# Mutating a minibinder against an SbsA Ig-like domain-containing protein

The target is an SbsA Ig-like domain-containing protein from a Gammaproteobacteria bacterium.

Target sequence: MRCHSGAGAPQGLQLDAAHSYALLVGVPSNEEPSLLRVKPGFPDSSYIVLKLEGSSGIVGAQMPFGGPPLPQSTIDVIRQWISDGAASGPMAGAAAARFAVTATFPEGEALVAPPLARIVVAFSHELDASLINDTTVHLERLGSGAPEPAGALSLRLAEGNPRALLIIPRGTLAAGSYRLTLRGSGGGALADVNARALGSDYVSEFIVDITP

Starting binder sequence: SMADVIEEARRRLREMKRRGAPPVEVMAVLMDFIEAASRLGDPDYAGETREVMQDLIALLEERREERRRRQ

Computed backbone of the complex, before any changes:
């Protein structure tokens, strides 16, 4: 994971927090995609807690491996953070006048190891979910010919996080180059809940590589 | 390698302490570390893995206490 800290700019500071929130809260876990990494308000249903406590349903060993679990008082710090709503921090969008993409995973030009279970797009403001569809969000595989659709996608906002769009391939993404396009202008283009449009298409390209 | 995963986590921990990173960032680093360490499962690093996790959770607790005082 790459993490940027903004150098003195309000939007830069918001990017660090928004980036972290978008990759964590309401996001399916990599090891067991049927469970969220963190489900706000529900520590017993959050994969991080199951993994720390060694609960049934985890993939692999409890963490930390090779020894006893952490003391329950230590794990309870995390449980309490989740119970409190996963630090539902201030919505930072008021500082930015424009509705914009603030971060993605994978980042533009990133090289990621398969399997890529999900793509996450963070926005400056709450995305209007009624505008999310296969016309406004599409993923293409690049090759020697014309780009081809990468396959069917499930599209939704992260649970408890309306600033994060989850783009979930329904099949396995093969090794190769990919282009994510978010439609930003014209009728039906992506906009926030106050009808501020993205303004122009957002395009991000990344590579899925069999040897990371 | 597990050595690289440990070193990266420690570097991120030092940076977050210096910057005063928010709790959600500490949690994201912890989750990434847990997943990477779980995938590698290297028993030679069981002690260091435990130490990194404890340090990250201690920082999380510290940042939560600071936010409470400001509220």
């Amino acid at each position: 994971m790459r993490c940027h800290s903004g150098a003195g700019a309000p939007q830069g500071l918001q990017l660090d927090a928004a980036h972290s929130y978008a990759l964590l809260v309401g996001v399916p876990s990599n090891e067991e995609p049927s469970l969220l990494r963190v489900k706000p308000g529900f520590p017993d249903s959050s994969y991080i807690v199951l993994k720390l406590e060694g609960s049934s349903g985890i993939v692999g060993a409890q963490m930390p491996f090779g020894g006893p679990p952490l003391p329950q008082s230590t794990i309870d710090v995390i449980r309490q953070w989740i119970s409190d709503g996963a630090a539902s921090g201030p919505m930072a969008g008021a500082a930015a006048a424009r509705f914009a993409v603030t971060a993605t995973f994978p980042e533009g030009e990133a090289l990621v190891a398969p399997p890529l279970a999900r793509i996450v797009v963070a926005f400056s403001h709450e995305l209007d979910a009624s505008l999310i569809n296969d016309t406004t969000v599409h993923l293409e595989r690049l090759g020697s010919g014309a780009p081809e659709p990468a396959g069917a996608l499930s599209l939704r906002l992260a649970e408890g996080n309306p600033r994060a769009l989850l783009i979930i391939p329904r099949g396995t993404l093969a090794a190769g180059s990919y282009r994510l396009t978010l439609r930003g202008s014209g009728g039906g283009a992506l906009a926030d809940v106050n009808a501020r449009a993205l303004g122009s298409d957002y395009v991000s390209e990344f590579i899925v590589d069999i040897t990371p | 390698s597990m050595a690289d995963v440990i070193e990266e986590a420690r570097r991120r921990l030092r940076e977050m302490k210096r910057r005063g990173a928010p709790p959600v960032e500490v949690m994201a680093v912890l989750m990434d570390f847990i997943e990477a360490a779980s995938r590698l499962g290297d028993p030679d690093y069981a002690g260091e893995t435990r130490e990194v996790m404890q340090d990250l959770i201690a920082l999380l607790e510290e940042r939560r206490e600071e936010r409470r005082r400001r509220q």

Every structure and binding effect described here is a computational prediction, not a measurement.

1. The first variant carries E35H in the binder's second helix, where Glu35 forms a hydrogen bond with target Asn30 and a salt bridge with target Arg37. In the computational screen, E35H is predicted to weaken binding greatly. His35 finds no stable partner, probably because a shorter, mostly neutral side chain cannot replace a carboxylate beside arginine. The starting design remains the current lead.

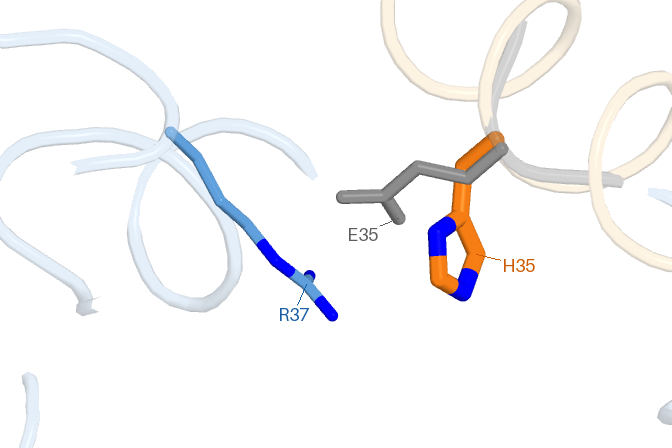
E35H near target Arg37, with the old binder laid onto the new pose, the old side chain in gray, the new one in orange and target residues in blue. Dashes in these pictures mark polar contacts in a single prediction; the discussion ignores those that don't recur across predictions.

2. P22S changes the loop before helix 2, where the proline only grazes target Ala17. With this mutation, the complex is expected to form more readily. Ser22 rests against target Ser88, while binder Glu25 gains contact with target Asp16 and Ala17. A more flexible loop may let the start of the helix settle closer. This variant becomes the current lead.

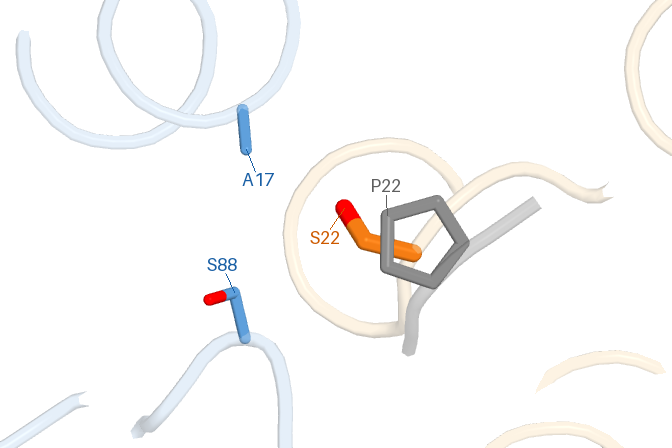
P22S with target Ala17 and Ser88.

3. This variant combines E25K, Q54N and Q71M. Glu25 lies against target Asp16 and Ala17, Gln54 in helix 3 against target Leu70, and the terminal Gln71 against target Pro90. The computed call on binding is strongly unfavorable. Lys25 keeps only Ala17, the shorter Asn54 scarcely reaches Leu70, and Met71 moves to target Met91. Binder Val24 also loses target Ala17 and Ser20. Looser packing may be responsible, but no single mutation can be blamed, and none is kept.

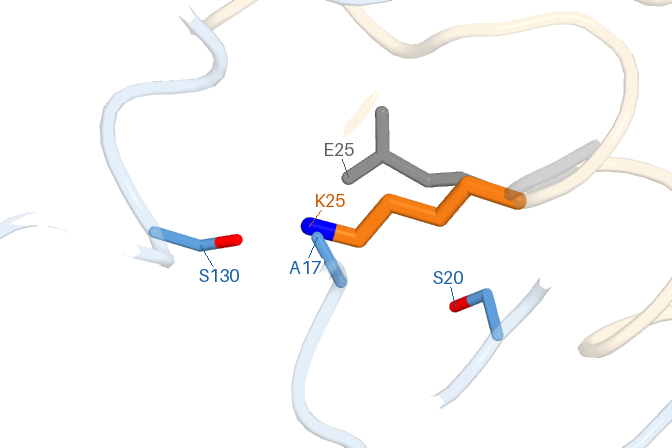
E25K with target Ala17, Ser20 and Ser130, the old binder laid onto the new pose.

4. A28L enlarges a helix 2 residue that touches target Ser20. If it is introduced, the predicted verdict for binding is impairment. Leu28 reaches target Ala17, Ser20, Tyr21 and Leu24, so added contact alone is not enough. The leucine may crowd the target helix in this pose. The current lead keeps alanine.

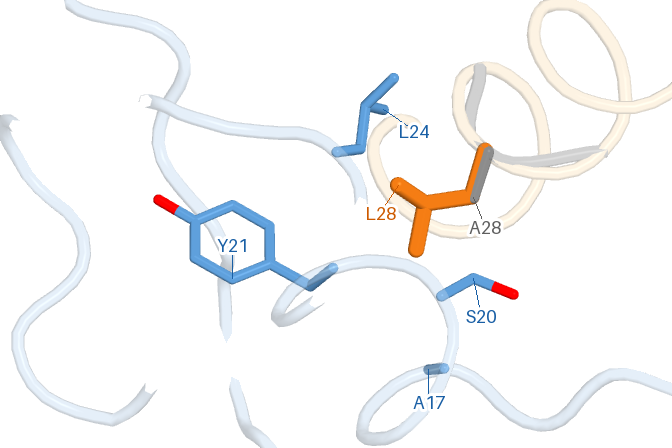
A28L with target Ala17, Ser20, Tyr21 and Leu24, the old binder laid onto the new pose.

5. I57V, R64K and Q71Y come together. In helix 3, Ile57 covers target Thr74, Val77 and Ile78, while Arg64 lies on target Trp81 and pairs with Asp84. Gln71 touches target Pro90. The screen predicts much weaker binding. Val57 retains only Thr74, Lys64 loses the salt bridge and most of its packing, and Tyr71 has no lasting contact. Uncovering this largely hydrophobic target helix is a plausible cost, and the variant is dropped.

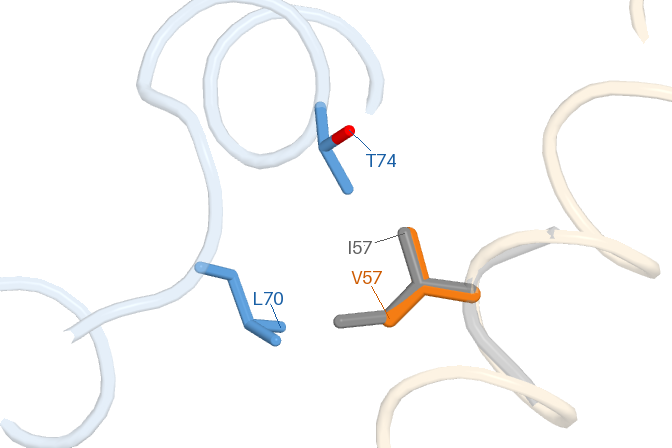
I57V with target Leu70 and Thr74, the old binder laid onto the new pose.

6. T49Q, E61R and R64M all fall in helix 3. Thr49 touches target Pro64, Glu61 touches target Val77, and Arg64 meets target Trp81 and Asp84. The complex is predicted to form more readily. Gln49 lies against target Phe65 and hydrogen-bonds to its backbone, Arg61 stays on Val77, and Met64 covers target Gln80 and Trp81. The new bond and packing may outweigh the lost salt bridge, though their shares cannot be separated. All three mutations enter the current lead.

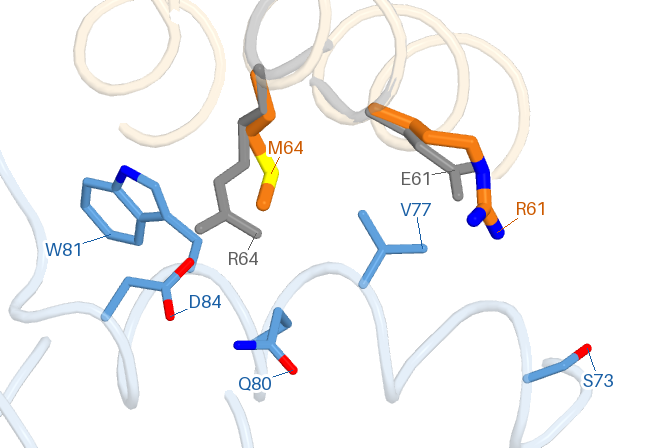
R64M and E61R with target Ser73, Val77, Gln80, Trp81 and Asp84, the old binder laid onto the new pose.

7. V24F alters the start of helix 2, where valine nestles among target Ala17, Ser20, Tyr21, Trp81 and Ser88. Evaluated for its effect on binding, the mutation is predicted to be highly unfavorable. Phe24 trades Ala17 and Ser20 for target Leu24 and Val25, and binder Glu35 loses its hydrogen bond to target Asn30. The ring seems too bulky to sit where valine does, so valine stays.

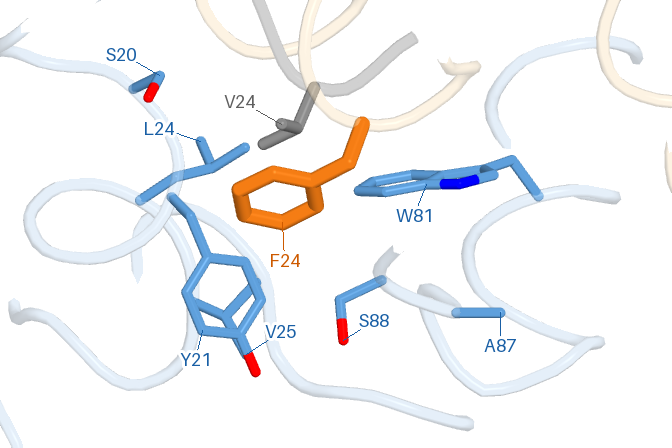
V24F with target Ser20, Tyr21, Leu24, Val25, Trp81, Ala87 and Ser88.

8. The next variant carries L30I, S38Y and L60Y. Leu30 contacts target Ile48 and Ile78, and Leu60 contacts target Val77 and Ile78. Ser38 hydrogen-bonds to target Glu31 and Lys51 beside Met63. The computed verdict is severe impairment. Ile30 only brushes Ile78, Tyr60 keeps just Val77, and Tyr38 spreads toward target Phe65 but loses the bond to Lys51. The binder shifts, and its Val24 leaves target Tyr21 and Trp81, suggesting that the new shapes cannot fit together in the original pose. The current lead stands.

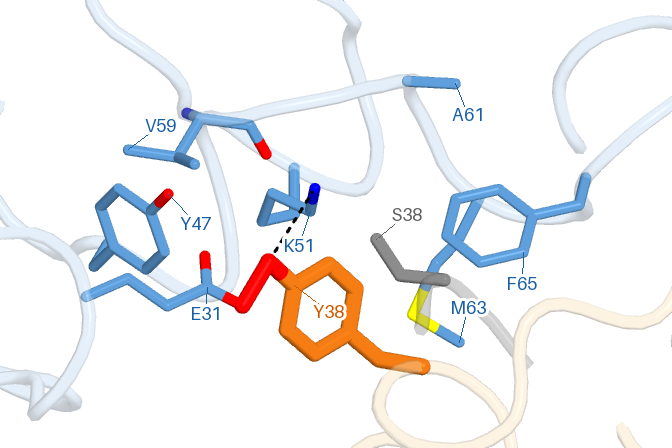
S38Y with target Glu31, Tyr47, Lys51, Val59, Ala61, Met63 and Phe65.

9. A28L returns, now in a binder that includes T49Q, E61R and R64M. As before, Ala28 touches target Ser20. This time the screen predicts stronger binding. Leu28 lies against Ser20 and target Leu23, away from the Tyr21 and Leu24 it met in variant 4, and binder Arg19 gains a salt bridge to target Asp16. Binder Glu25 also approaches that aspartate despite their like charges. The altered helix 3 may seat the binder so that leucine has room, a sign that a mutation's effect depends on its background. This variant becomes the current lead.

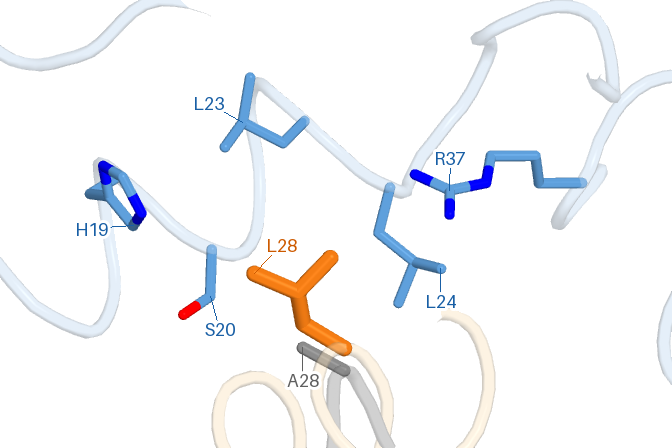
A28L with target His19, Ser20, Leu23, Leu24 and Arg37.

10. I34V, I57L and R61K are all conservative mutations. Ile34 sits among target Ile48, Leu52 and Met63, Ile57 spans target Thr74, Val77 and Ile78, and Arg61 touches Val77. The complex is expected to form far less readily. Val34 loses Ile48 and Leu52, Leu57 leaves Val77 and Ile78 while reaching target Leu70, and Lys61 stays on Val77. These hydrophobic sites probably depend on side-chain shape, although neither isoleucine is tested alone. The variant is set aside.

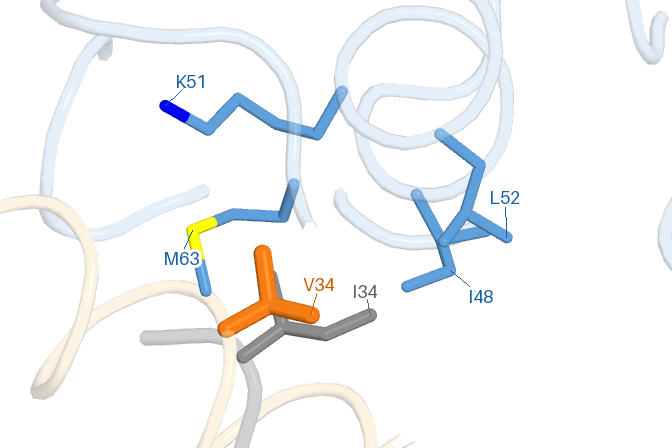
I34V with target Ile48, Lys51, Leu52 and Met63.

11. P43A affects the loop before helix 3, where proline touches target Phe65. The predicted call is roughly neutral. Ala43 keeps that contact, which suggests that a small nonpolar side chain suffices. The current lead retains proline.

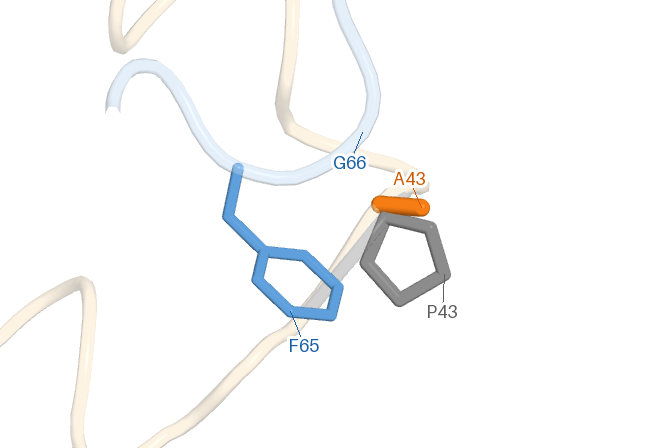
P43A with target Phe65 and Gly66.

12. This variant combines E8M, M31K and Q49L. Glu8 in helix 1 has no regular target partner, Met31 rests on target Leu24, Arg37 and Ile48, and Gln49 bonds to the backbone of target Phe65. The modelled verdict is impairment. Met8 remains unengaged, and Leu49 covers target Met63 through Phe65 but cannot make the hydrogen bond. Lys31 brings positive charge beside Arg37, whose salt bridges to binder Asp32 and Glu35 disappear. Repulsion and the lost polar bonds are likely contributors, and nothing is carried forward.

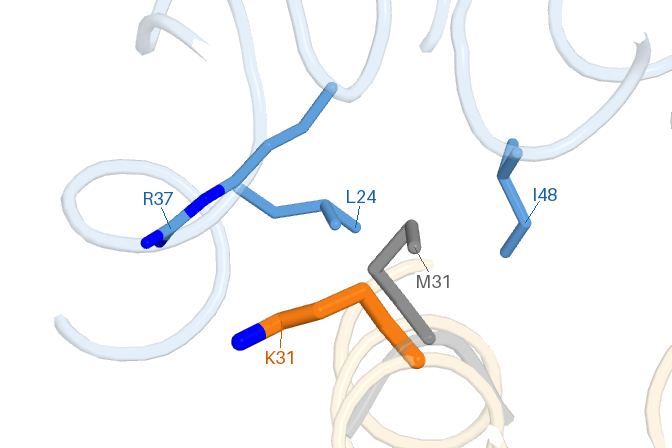
M31K with target Leu24, Arg37 and Ile48.

13. E8S and E25Q accompany the reversion L28A. Glu8 is clear of the target, Glu25 lies on target Ala17 and the like-charged Asp16, and Leu28 touches target Ser20 and Leu23. The screen predicts weaker binding. Ser8 makes no stable contact, and Gln25 keeps its neighbors without the charge conflict. However, Ala28 cannot reach Leu23, and binder Arg19 loses its salt bridge to Asp16. Undoing the gains of variant 9 may explain the result. The current lead is unchanged.

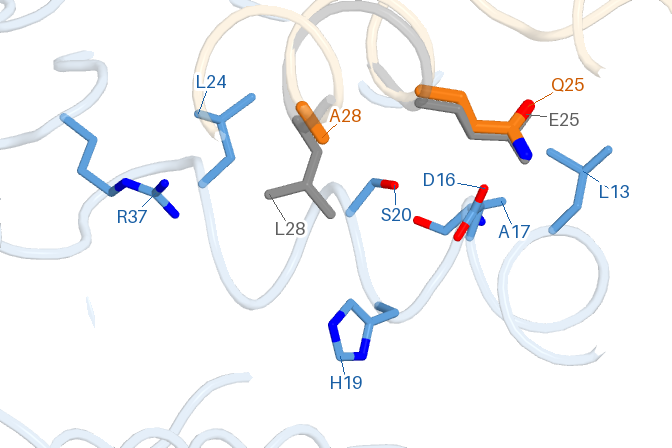
E25Q and L28A with target Leu13, Asp16, Ala17, His19, Ser20, Leu24 and Arg37.

14. Q54E places a charge where glutamine leans on target Leu70. The complex is expected to form about as readily as before. Glu54 only skims Leu70 and target Pro71, and binder Arg50 loses its hydrogen bonds to the backbone of target Pro68 and Pro69. The contacts do not explain why these losses cost so little. Glutamine is retained.

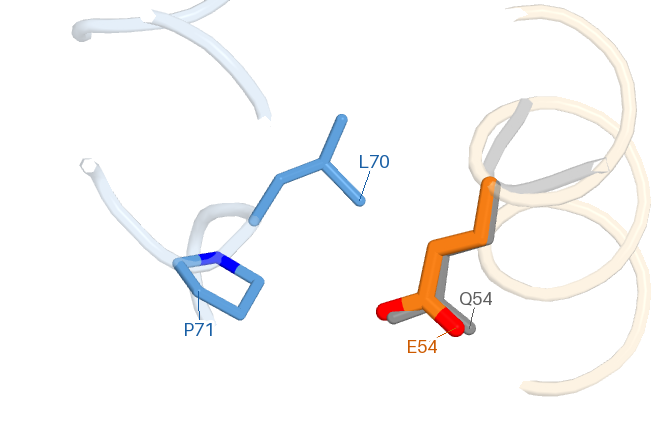
Q54E with target Leu70 and Pro71.

15. L30Q, E35K and I57E span helices 2 and 3. Leu30 contacts target Ile48 and Ile78, Glu35 engages target Asn30 and Arg37, and Ile57 covers target Thr74, Val77 and Ile78. The computed call is strongly unfavorable. The binder cannot be placed reliably, so its new contacts are unknown. Polar groups in hydrophobic sites and a lysine facing arginine could each contribute. The variant is discarded.

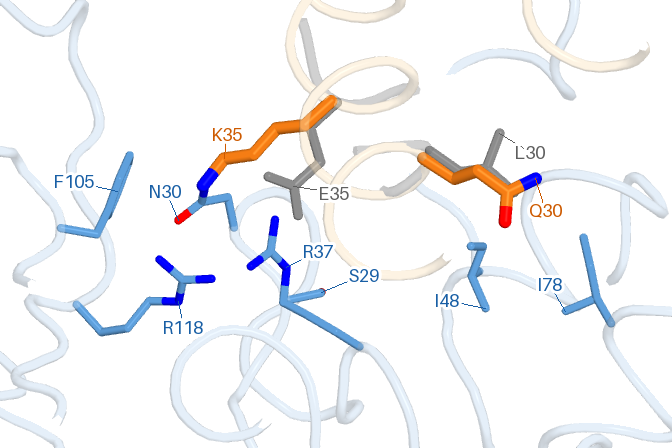
E35K and L30Q with target Ser29, Asn30, Arg37, Ile48, Ile78, Phe105 and Arg118, the variant laid onto the earlier design's pose.

16. S38I replaces the helix 2 serine that bonds to target Glu31 and Lys51 and touches Met63. The predicted verdict is impairment. Ile38 keeps Met63 but has no hydroxyl for hydrogen bonding, and binder Ile34 loses its own contact with Met63. Together with the tyrosine in variant 8, this suggests a site suited to a small polar residue. Serine stays.

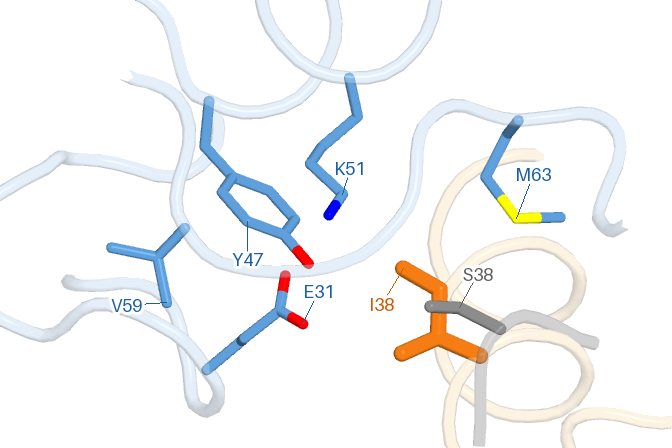
S38I with target Glu31, Tyr47, Lys51, Val59 and Met63.

17. V24M puts a long, flexible side chain where valine meets target Ala17, Ser20, Tyr21 and Trp81. The screen predicts much weaker binding. Met24 extends to target Val25 and Ala87, but both it and binder Glu25 lose Ala17. As with phenylalanine, extra bulk appears to disturb the seating of helix 2. The mutation is not kept.

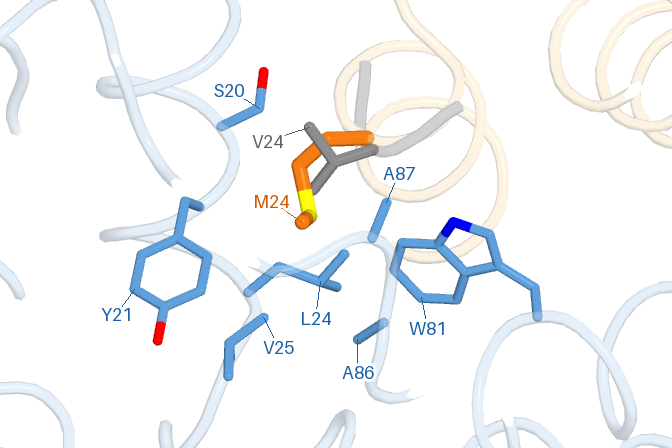
V24M with target Ser20, Tyr21, Leu24, Val25, Trp81, Ala86 and Ala87.

The best design overall is variant 9, which carries P22S, A28L, T49Q, E61R and R64M. Its interface is modelled with confidence, and it is predicted to bind far better than the starting design.

Final binder sequence: SMADVIEEARRRLREMKRRGASPVEVMLVLMDFIEAASRLGDPDYAGEQREVMQDLIALLRERMEERRRRQ

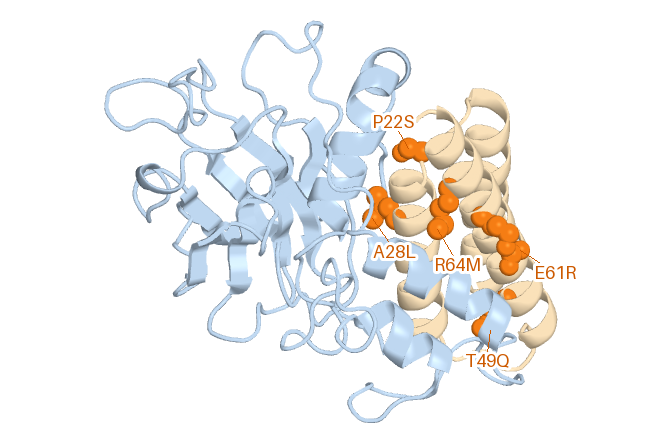
The final complex, with the target in pale blue, the binder in pale orange and the side chains that differ from the start as orange spheres.

Against this target, the predictions favor a closely fitted hydrophobic surface on binder helices 2 and 3. Single mutations give the clearest guidance: compact Val24 against target Tyr21 and Trp81, acidic Glu35 beside target Asn30 and Arg37, and small, polar Ser38 between target Glu31 and Lys51. Serine is preferred to proline at binder position 22, while Leu28 helps only in the background with the revised helix 3.

Combined mutations suggest keeping binder Leu30, Met31 and Ile34 around target Ile48, and binder Ile57 and Leu60 over target Val77 and Ile78. They also favor, as a set, Gln49 bonding to the backbone of target Phe65, Arg61 on target Val77 and Met64 on target Trp81. Binder positions 43 and 54 tolerate alanine and glutamate, respectively. The predictions argue against bulk at binder positions 24 and 38, positive charge near target Arg37, and smaller, reshaped or polar side chains in the hydrophobic center of the interface.